The target is a sugar 3,4-ketoisomerase QdtA cupin domain-containing protein from an unclassified Nonlabens.

Target sequence: MIKPRLINGGIARDHRGSITFNNDLDLTAVKRMYCVHNENTDLRRGWQGHRIEQRWFTAIQGSFKVDLVHLDSFDVKMDYHSSFVLTGDISQTLWIPAGYVSCIKANTLENKLLIFADYKMGEIEDEYRFDLGHFNLF

Starting minibinder: MPIFSAEDLEGLSPDQLRVAEVINEFYKQEGFPPNPEERKALREAFLEKLKESPQAAMDYLQELLQQ

Folding the sequences together gives this model.
């Protein structure tokens, strides 16, 4: 089972402000980008994910809790759930392999989560959605 | 209720304070351990990590989430 992982970058600061960068993040496969904003901190956006597509999540403003479920592991009742906190205050990208669904919750009213994916919109039929209660985690 | 008091945050850099606020907001949203001794131990561990670096504090939070 391939597990999600955090890819760490850095922040350079001087009199002009800062540059947040991530030189260990390989963007070669990326074909799509979008940005999520949750209107409030009570909203959970999920469960949604892919069996073929992989994604990269980077908080660029505020902070988020991201819950992940590996679908095949859930079916066999093995270690299927992971949680991460992402903040724009450090340089960190969560790589999400194929086979995971996500649930995104903002911890701050001002929030933006930048998402990359390795397929274009509509290129493949690979979207999986479940009700928030489906995995008995919330 | 924040995990850190004003006294806890004295002497921290702006970057350390930003991450301390991330941690406070996480626990505000997800709930604090109800045991006062657990909360104190958690606070002390986070302060130690914050003084090491903001990244170290976030790494520690991620470790706790993987339990």
């Amino acid at each position: 089972m391939i597990k999600p992982r955090l890819i760490n970058g850095g922040i350079a600061r001087d009199h002009r402000g800062s540059i947040t960068f991530n030189n260990d993040l390989d963007l070669t496969a990326v074909k799509r980008m979008y940005c999520v904003h949750n209107e409030n901190t009570d909203l959970r956006r999920g469960w949604q994910g892919h069996r073929i597509e992989q994604r990269w999540f980077t908080a660029i403003q505020g902070s988020f809790k991201v819950d992940l479920v590996h679908l095949d592991s859930f079916d066999v009742k093995m270690d299927y759930h992971s949680s991460f906190v992402l903040t724009g205050d450090i340089s960190q990208t969560l790589w999400i392999p194929a086979g995971y669904v996500s649930c995104i919750k903002a911890n701050t009213l001002e929030n933006k989560l930048l998402i990359f994916a390795d397929y274009k919109m509509g290129e493949i039929e690979d979207e999986y959605r479940f009700d928030l209660g489906h995995f008995n985690l919330f | 209720m924040p995990i850190f008091s004003a006294e806890d945050l004295e002497g921290l850099s702006p970057d350390q304070l930003r991450v301390a606020e991330v941690i406070n907001e996480f626990y505000k949203q997800e709930g604090f351990p109800p045991n006062p001794e657990e909360r104190k131990a958690l606070r002390e561990a986070f302060l130690e990590k914050l003084k090491e670096s903001p990244q170290a504090a976030m790494d520690y939070l991620q470790e706790l989430l993987q339990q």

All structures and binding effects described here are computed predictions, not measurements.

## Design 1: F26Y

Is the F26Y design predicted to bind more strongly or more weakly than the starting binder, our first baseline?

Result: Neither; predicted binding is about the same.

On binder helix 1, Phe26 rests against the target's Lys65 and Val85, and tyrosine does likewise. The shared ring seems to do the work, with no net benefit from the hydroxyl, so Phe26 stays.

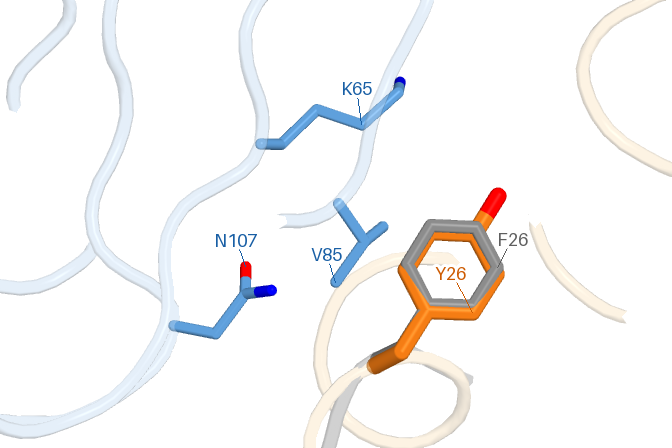
F26Y, with the old side chain in gray, the new one in orange, and target residues Lys65, Val85 and Asn107 in blue. These views use one predicted model apiece and draw its polar contacts as dashes; the text follows the consensus of the predictions, so the two can differ.

## Design 2: E25P

How does E25P affect recognition of the target?

Result: Predicted recognition suffers.

The binder's Glu25 lies against target Asn107, whereas proline finds no steady partner. Nearby, binder Gln29 loses its hold on target Lys105 and Asn107. Proline cannot donate a backbone hydrogen bond, so it may distort this part of helix 1. The swap is dropped.

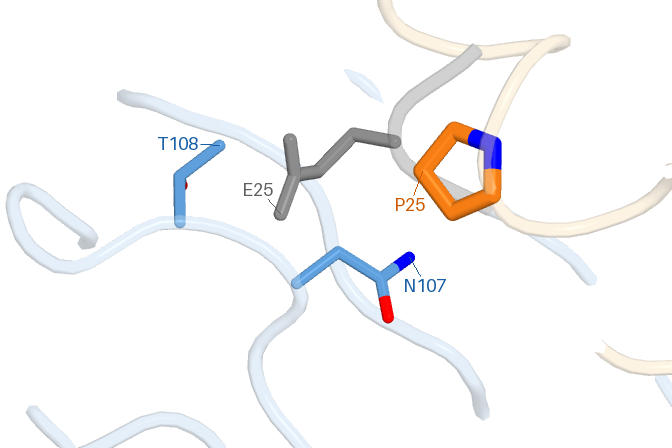
E25P beside target residues Asn107 and Thr108.

## Design 3: L65H

In which direction does L65H shift affinity?

Result: Downward; predicted affinity drops.

From binder helix 3, Leu65 covers Ser83, Phe84 and Val85 along a target strand. Histidine only grazes Ser83. A flat, polar ring probably fits this largely hydrophobic patch less well, and leucine stays.

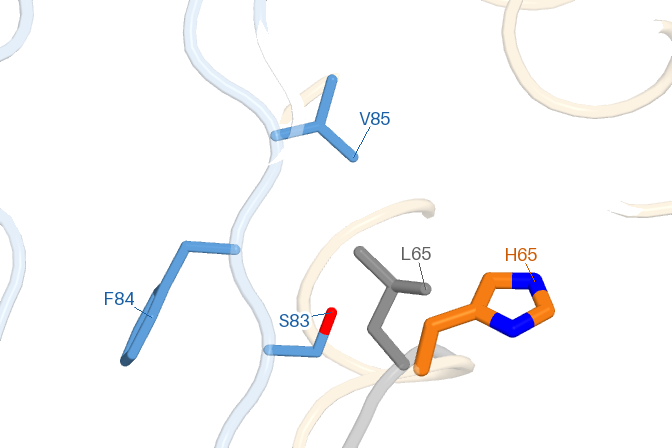
L65H with target residues Ser83, Phe84 and Val85.

## Design 4: V19I, E30A, M58D, L61A

Do V19I, E30A, M58D and L61A together make a stronger binder or a weaker one?

Result: A far weaker one, by prediction.

The variant cannot be placed reliably, leaving only the old contacts to guide us. Binder Glu30 forms salt bridges with target Lys65 and Lys105, which alanine cannot make. Binder Met58 and Leu61 both cover target Val85, a poor neighbour for a charged aspartate. Any of these changes could contribute, and none is kept.

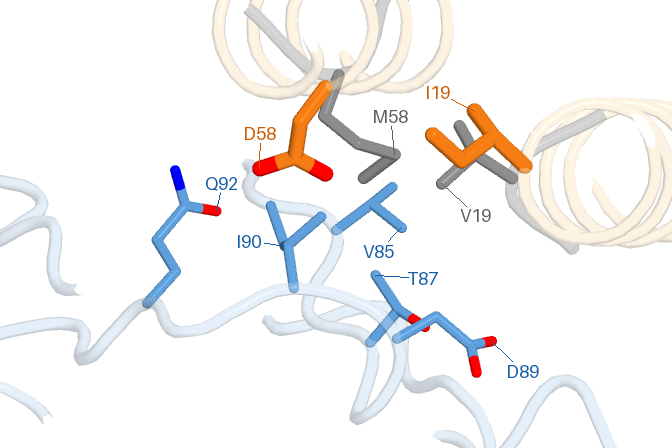
M58D and V19I laid onto the baseline's pose, near target Val85, Thr87, Asp89 and Ile90.

## Design 5: D15E, R18Y, E25Y, Q66K

What happens to recognition with D15E, R18Y, E25Y and Q66K?

Result: It is predicted to suffer badly.

In the baseline, binder Asp15 pairs with target Arg13, binder Arg18 leans on target Asp89, and binder Gln66 hydrogen-bonds to the backbone of target Ser83. The swaps thus alter both ends of the interface. With no trustworthy model of the new complex, the cause remains open, and the baseline stands.

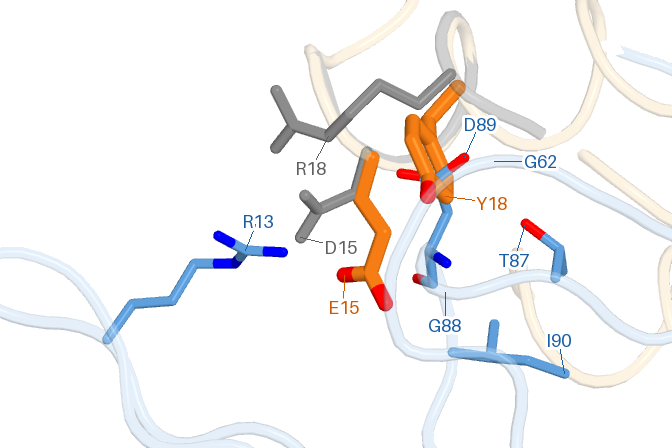
R18Y and D15E laid onto the baseline's pose, near target Arg13, Thr87, Asp89 and Ile90.

## Design 6: F26Q, E30N, D59N, L65Q

Which way does affinity move with F26Q, E30N, D59N and L65Q?

Result: Sharply downward, in the prediction.

The binder's Gln26 still meets target Val85 but leaves Lys65, while binder Asn30 makes no salt bridges and Gln65 only skims the strand that leucine covers. New hydrogen bonds appear, including one from binder Asn59 to target Gln92, but apparently cannot repay the lost packing and charge pairing. The set is discarded.

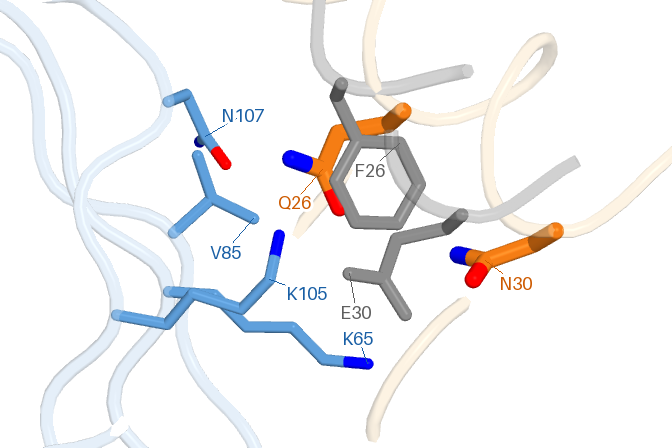
F26Q and E30N facing target Lys65, Val85, Lys105 and Asn107.

## Design 7: M1Q, V22A, M58Y, Q66K

With M1Q, V22A, M58Y and Q66K, is the binder stronger or weaker than the baseline?

Result: It is predicted to be much weaker.

No dependable binding arrangement emerges. Shrinking binder Val22 may loosen its fit against target Thr87, just as a bulky tyrosine replaces Met58 beside that same target residue. This is only an inference from the old contacts. The baseline is unchanged.

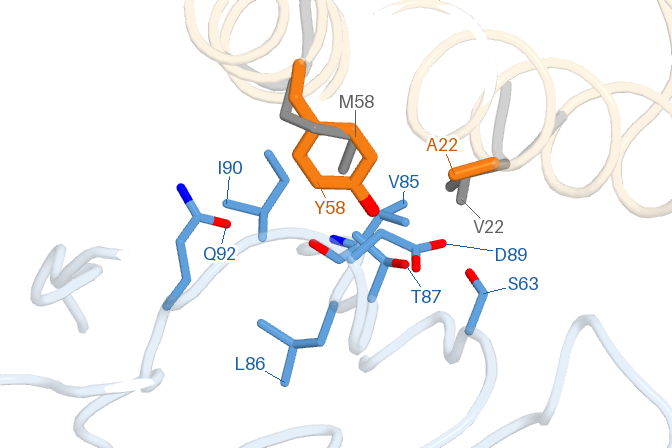
M58Y and V22A with target residues including Val85, Thr87 and Ile90.

## Design 8: E25D, E30Q, M58Y, L65M

How well does a design carrying E25D, E30Q, M58Y and L65M recognise the target?

Result: Less well, according to the prediction.

Binder Tyr58 keeps methionine's contacts and adds hydrogen bonds to the target's Gln92 and Val85 backbone. Binder Met65 still covers its strand, and Asp25 shifts to target Thr108. However, neutral Gln30 gives up the salt bridges, and binder Phe26 leaves target Val85. These losses may outweigh the gains, though no single swap can be blamed. The set is dropped.

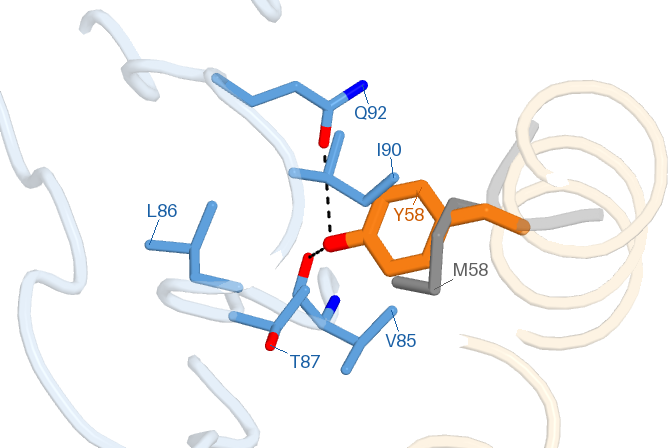
M58Y among target Val85, Leu86, Thr87, Ile90 and Gln92.

## Design 9: E25V, Q29E, Q55V, L61M

Do E25V, Q29E, Q55V and L61M push affinity up or down?

Result: Neither; expected affinity is essentially unchanged.

Binder Glu29 turns a hydrogen bond with target Lys105 into a salt bridge, and binder Val55 settles against target Ile90. The binder's Val25 and Met61 preserve contact with the target's Asn107 and Val85, respectively. The interface seems to tolerate this combination without profiting from it, so the baseline stays.

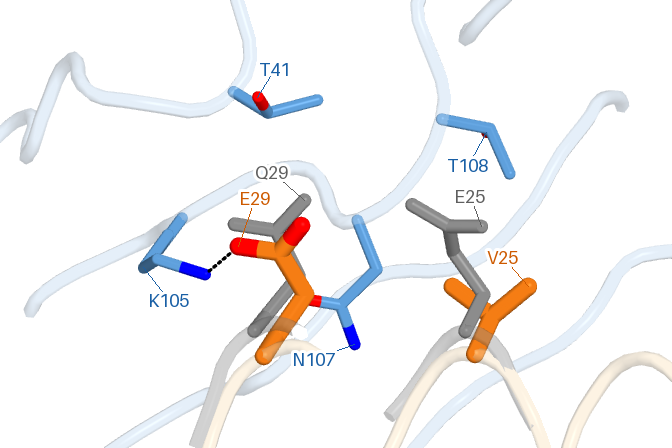
Q29E and E25V near target Thr41, Lys105, Asn107 and Thr108.

## Design 10: D15Q, V22T, Q29E, M58W

What is the effect of D15Q, V22T, Q29E and M58W on recognition?

Result: Predicted recognition suffers greatly.

Binder Gln15 loses the salt bridge to target Arg13, and binder Thr22 trades packing on target Thr87 for a hydrogen bond to Asp89. Binder Glu29 pairs with target Lys105 but also approaches the like-charged Asp42. Although Trp58 spreads over more of the target than methionine, the poorer charge matching or its own bulk may cost more. None of this is carried forward.

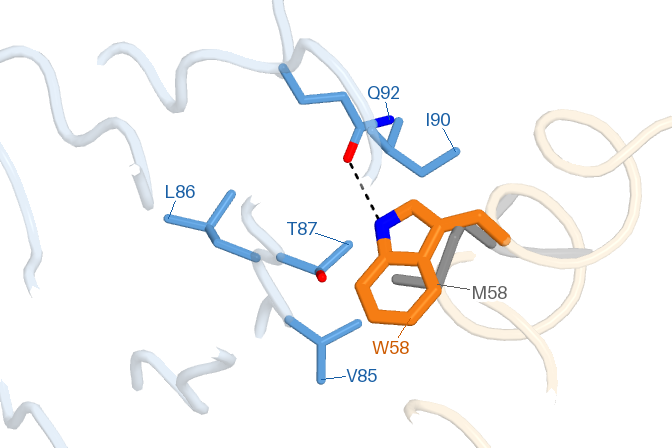
M58W with target Val85, Leu86, Thr87, Ile90 and Gln92.

## Design 11: E25I, F26I, E30K, L65T

What about E25I, F26I, E30K and L65T: does recognition improve or suffer?

Result: It is expected to suffer.

Binder Lys30 brings positive charge to a position facing target Lys65 and Lys105, and makes no lasting contact, plausibly through repulsion. The binder's Ile26 no longer reaches target Lys65, and its short Thr65 merely brushes target Ser83 and Val85. These effects cannot be separated, and the baseline holds.

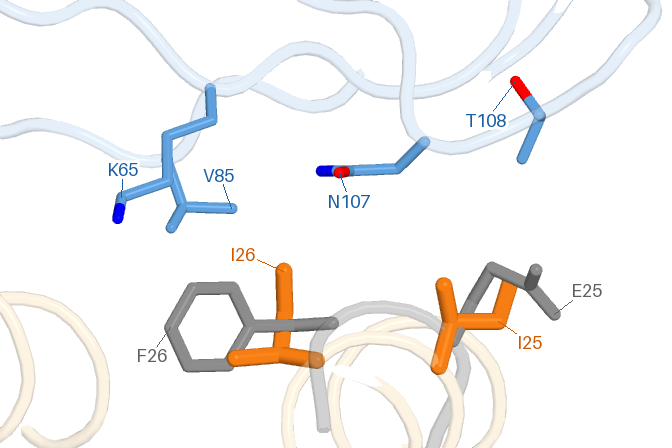
F26I and E25I beside target Lys65, Val85, Asn107 and Thr108.

## Design 12: V19E

Where does V19E take affinity?

Result: Far downward, by prediction.

Binder Val19 sits on helix 1, only lightly touching target Asp89 and Ile90. With glutamate, the complex can no longer be modelled with confidence. A negative charge beside an aspartate and a hydrophobic side chain is a likely cause, so even a marginal contact can restrict the choice of residue. Val19 stays.

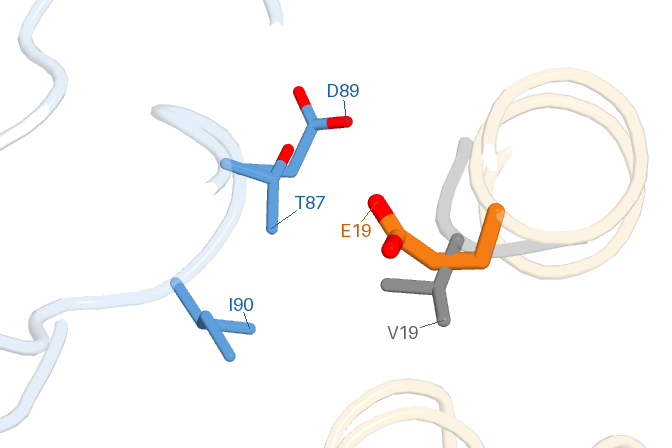
V19E near target Thr87, Asp89 and Ile90.

## Design 13: L65W

Does L65W give a stronger binder or a weaker one?

Result: A much weaker one is predicted.

The binder's Trp65 lies against the target's Lys65 and abandons Ser83, Phe84 and Val85. As with histidine, the strand loses its cover. Hydrophobic character alone seems insufficient here, and the indole may simply be too large. Leucine is retained.

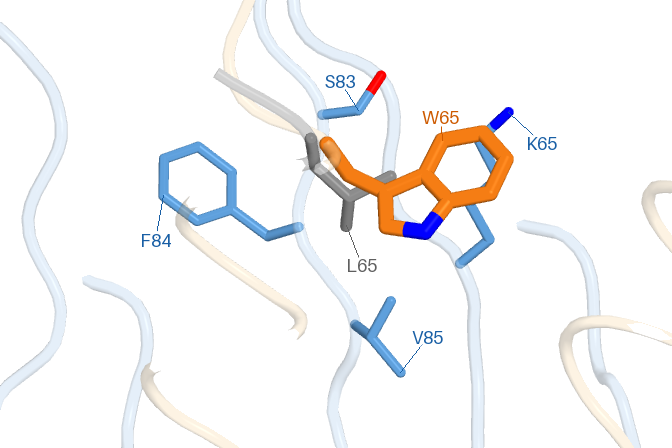
L65W with target Lys65, Ser83, Phe84 and Val85.

## Design 14: E25D

How does E25D alone affect recognition?

Result: Predicted recognition improves.

Aspartate keeps the charge on a shorter side chain and moves from Asn107 to Thr108 in a target loop. Binder Gln29 also gains a hydrogen bond to target Thr41, suggesting that helix 1 fits these loops better. The same swap appears in design 8, where its companions apparently mask the benefit. E25D enters the baseline.

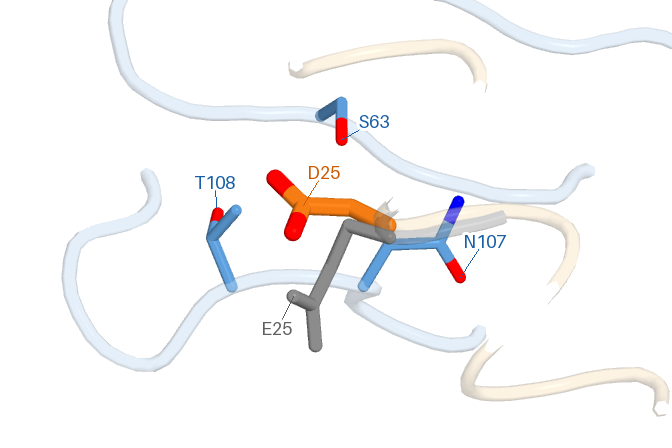
E25D beside target Ser63, Asn107 and Thr108.

## Design 15: Q29V

In which direction does Q29V move affinity from this new baseline?

Result: Neither; computed affinity stays about level.

Binder Gln29 hydrogen-bonds to target Thr41 and Lys105. Valine cannot, yet it keeps the packing against target Thr41 and Asn107. Those hydrogen bonds may bring little net gain, perhaps because water can satisfy the same groups. Gln29 remains.

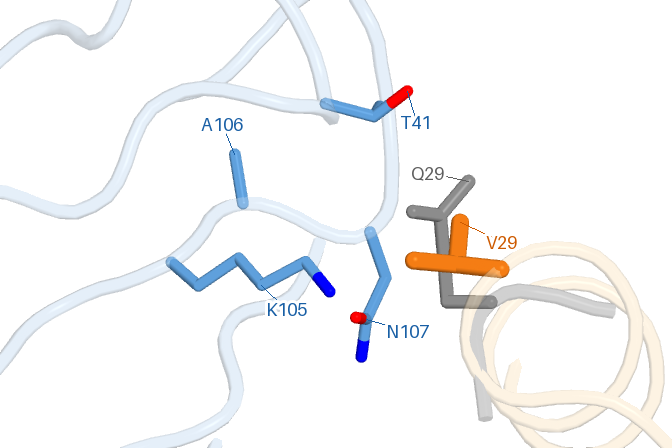
Q29V among target Thr41, Lys105, Ala106 and Asn107.

## Design 16: M1Q, F32L, M58I, Q66N

Is a binder with M1Q, F32L, M58I and Q66N stronger or weaker than the baseline?

Result: Stronger, in the prediction.

Binder loop positions 1 and 32 have no stable target contact before or after. Binder Asn66 keeps the hydrogen bond to the backbone of target Ser83 and adds contact with Ser82. Binder Ile58 retains target Ile90 but leaves Val85 and Thr87, while binder Val19 closes in on Ile90. These mixed changes do not reveal which swap helps, and all four join the baseline.

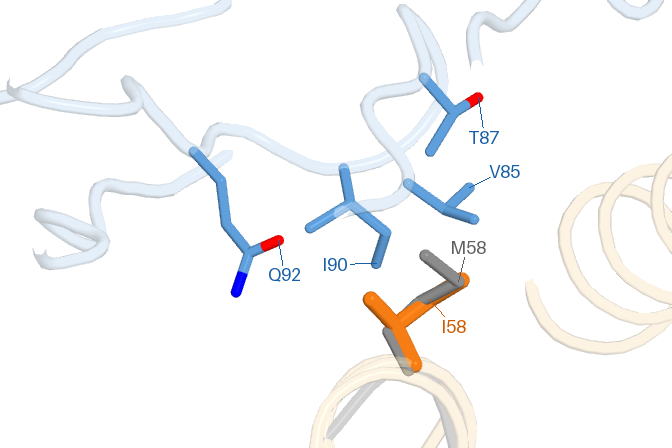
M58I with target Val85, Thr87, Ile90 and Gln92.

## Design 17: Q62N

What does Q62N do to recognition?

Result: Recognition is predicted to improve.

On binder helix 3, Asn62 keeps glutamine's contact with target Phe84 and its hydrogen bond to the Val85 backbone, but releases target Leu6 and Gln92. Binder Ile58 now reaches target Thr87, while some packing elsewhere is lost. The shorter amide may seat the helix better, although the contacts alone do not explain the gain. Q62N is kept.

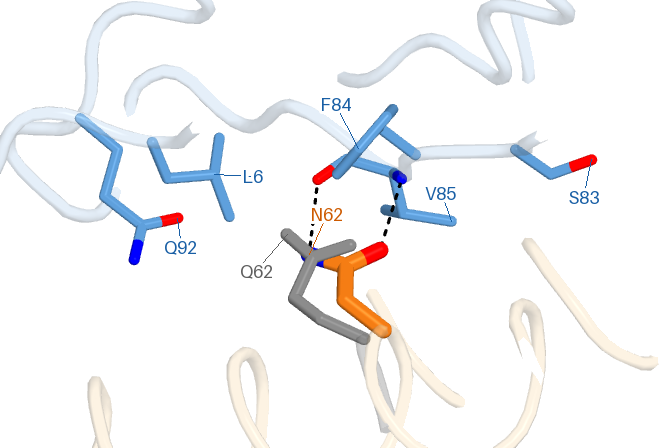
Q62N near target Leu6, Ser83, Phe84, Val85 and Gln92.

## Design 18: L61F

Does L61F shift affinity upward or downward?

Result: Downward; modelled affinity falls.

Both side chains rest on target Val85, and the binder even gains contacts, from its Val22 to target Ser63 and from its Leu65 to target Val85. The contacts therefore do not explain the drop, though the larger ring might crowd its neighbours. Leu61 stays.

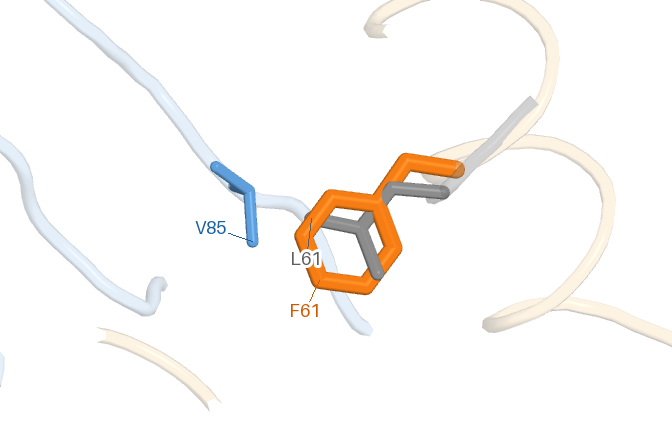
L61F against target Val85.

## What the target wants from a binder

The best design overall is design 17, carrying M1Q, E25D, F32L, M58I, Q62N and Q66N. It is predicted to bind far better than the start, and its interface is modelled with confidence.

Final sequence: QPIFSAEDLEGLSPDQLRVAEVINDFYKQEGLPPNPEERKALREAFLEKLKESPQAAIDYLNELLNQ

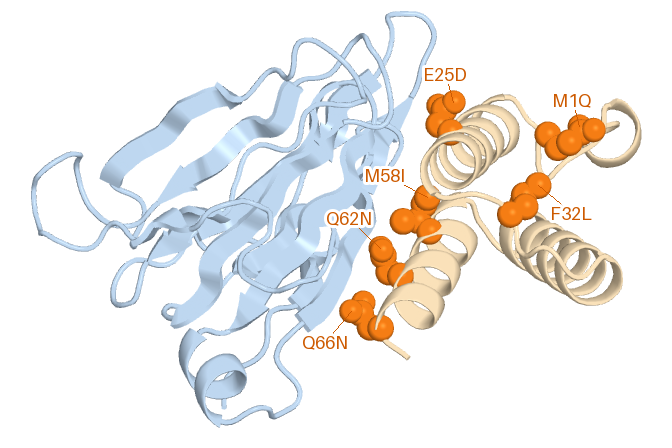
The final complex, with the target in pale blue, the binder in pale orange, and side chains that differ from the start as orange spheres.

The predictions favor hydrophobic cover for the target's stretch from Ser83 to Ile90, supplied by binder Val22 and Phe26 on helix 1 and Ile58, Leu61 and Leu65 on helix 3. Position 26 accepts phenylalanine or tyrosine, whereas 61 and 65 do better with leucine than with the rings tried there.

Around this patch, the favored designs keep acidic side chains opposite the target's basic ones: binder Asp15 with target Arg13, and binder Glu30 with target Lys65 and Lys105, although neither position is tested alone. Short polar side chains also do well, with aspartate at binder position 25 and asparagine at 62 each helping on its own. The binder's Asn62 and Asn66 hydrogen-bond to the target strand's backbone, while position 29 is more forgiving.

The predictions argue against glutamate at binder position 19, proline at 25, phenylalanine at 61, and histidine or tryptophan at 65. Less certainly, because the evidence comes from combined swaps, they also discourage removing the acids at 15 and 30 or placing aspartate or a large aromatic side chain at 58.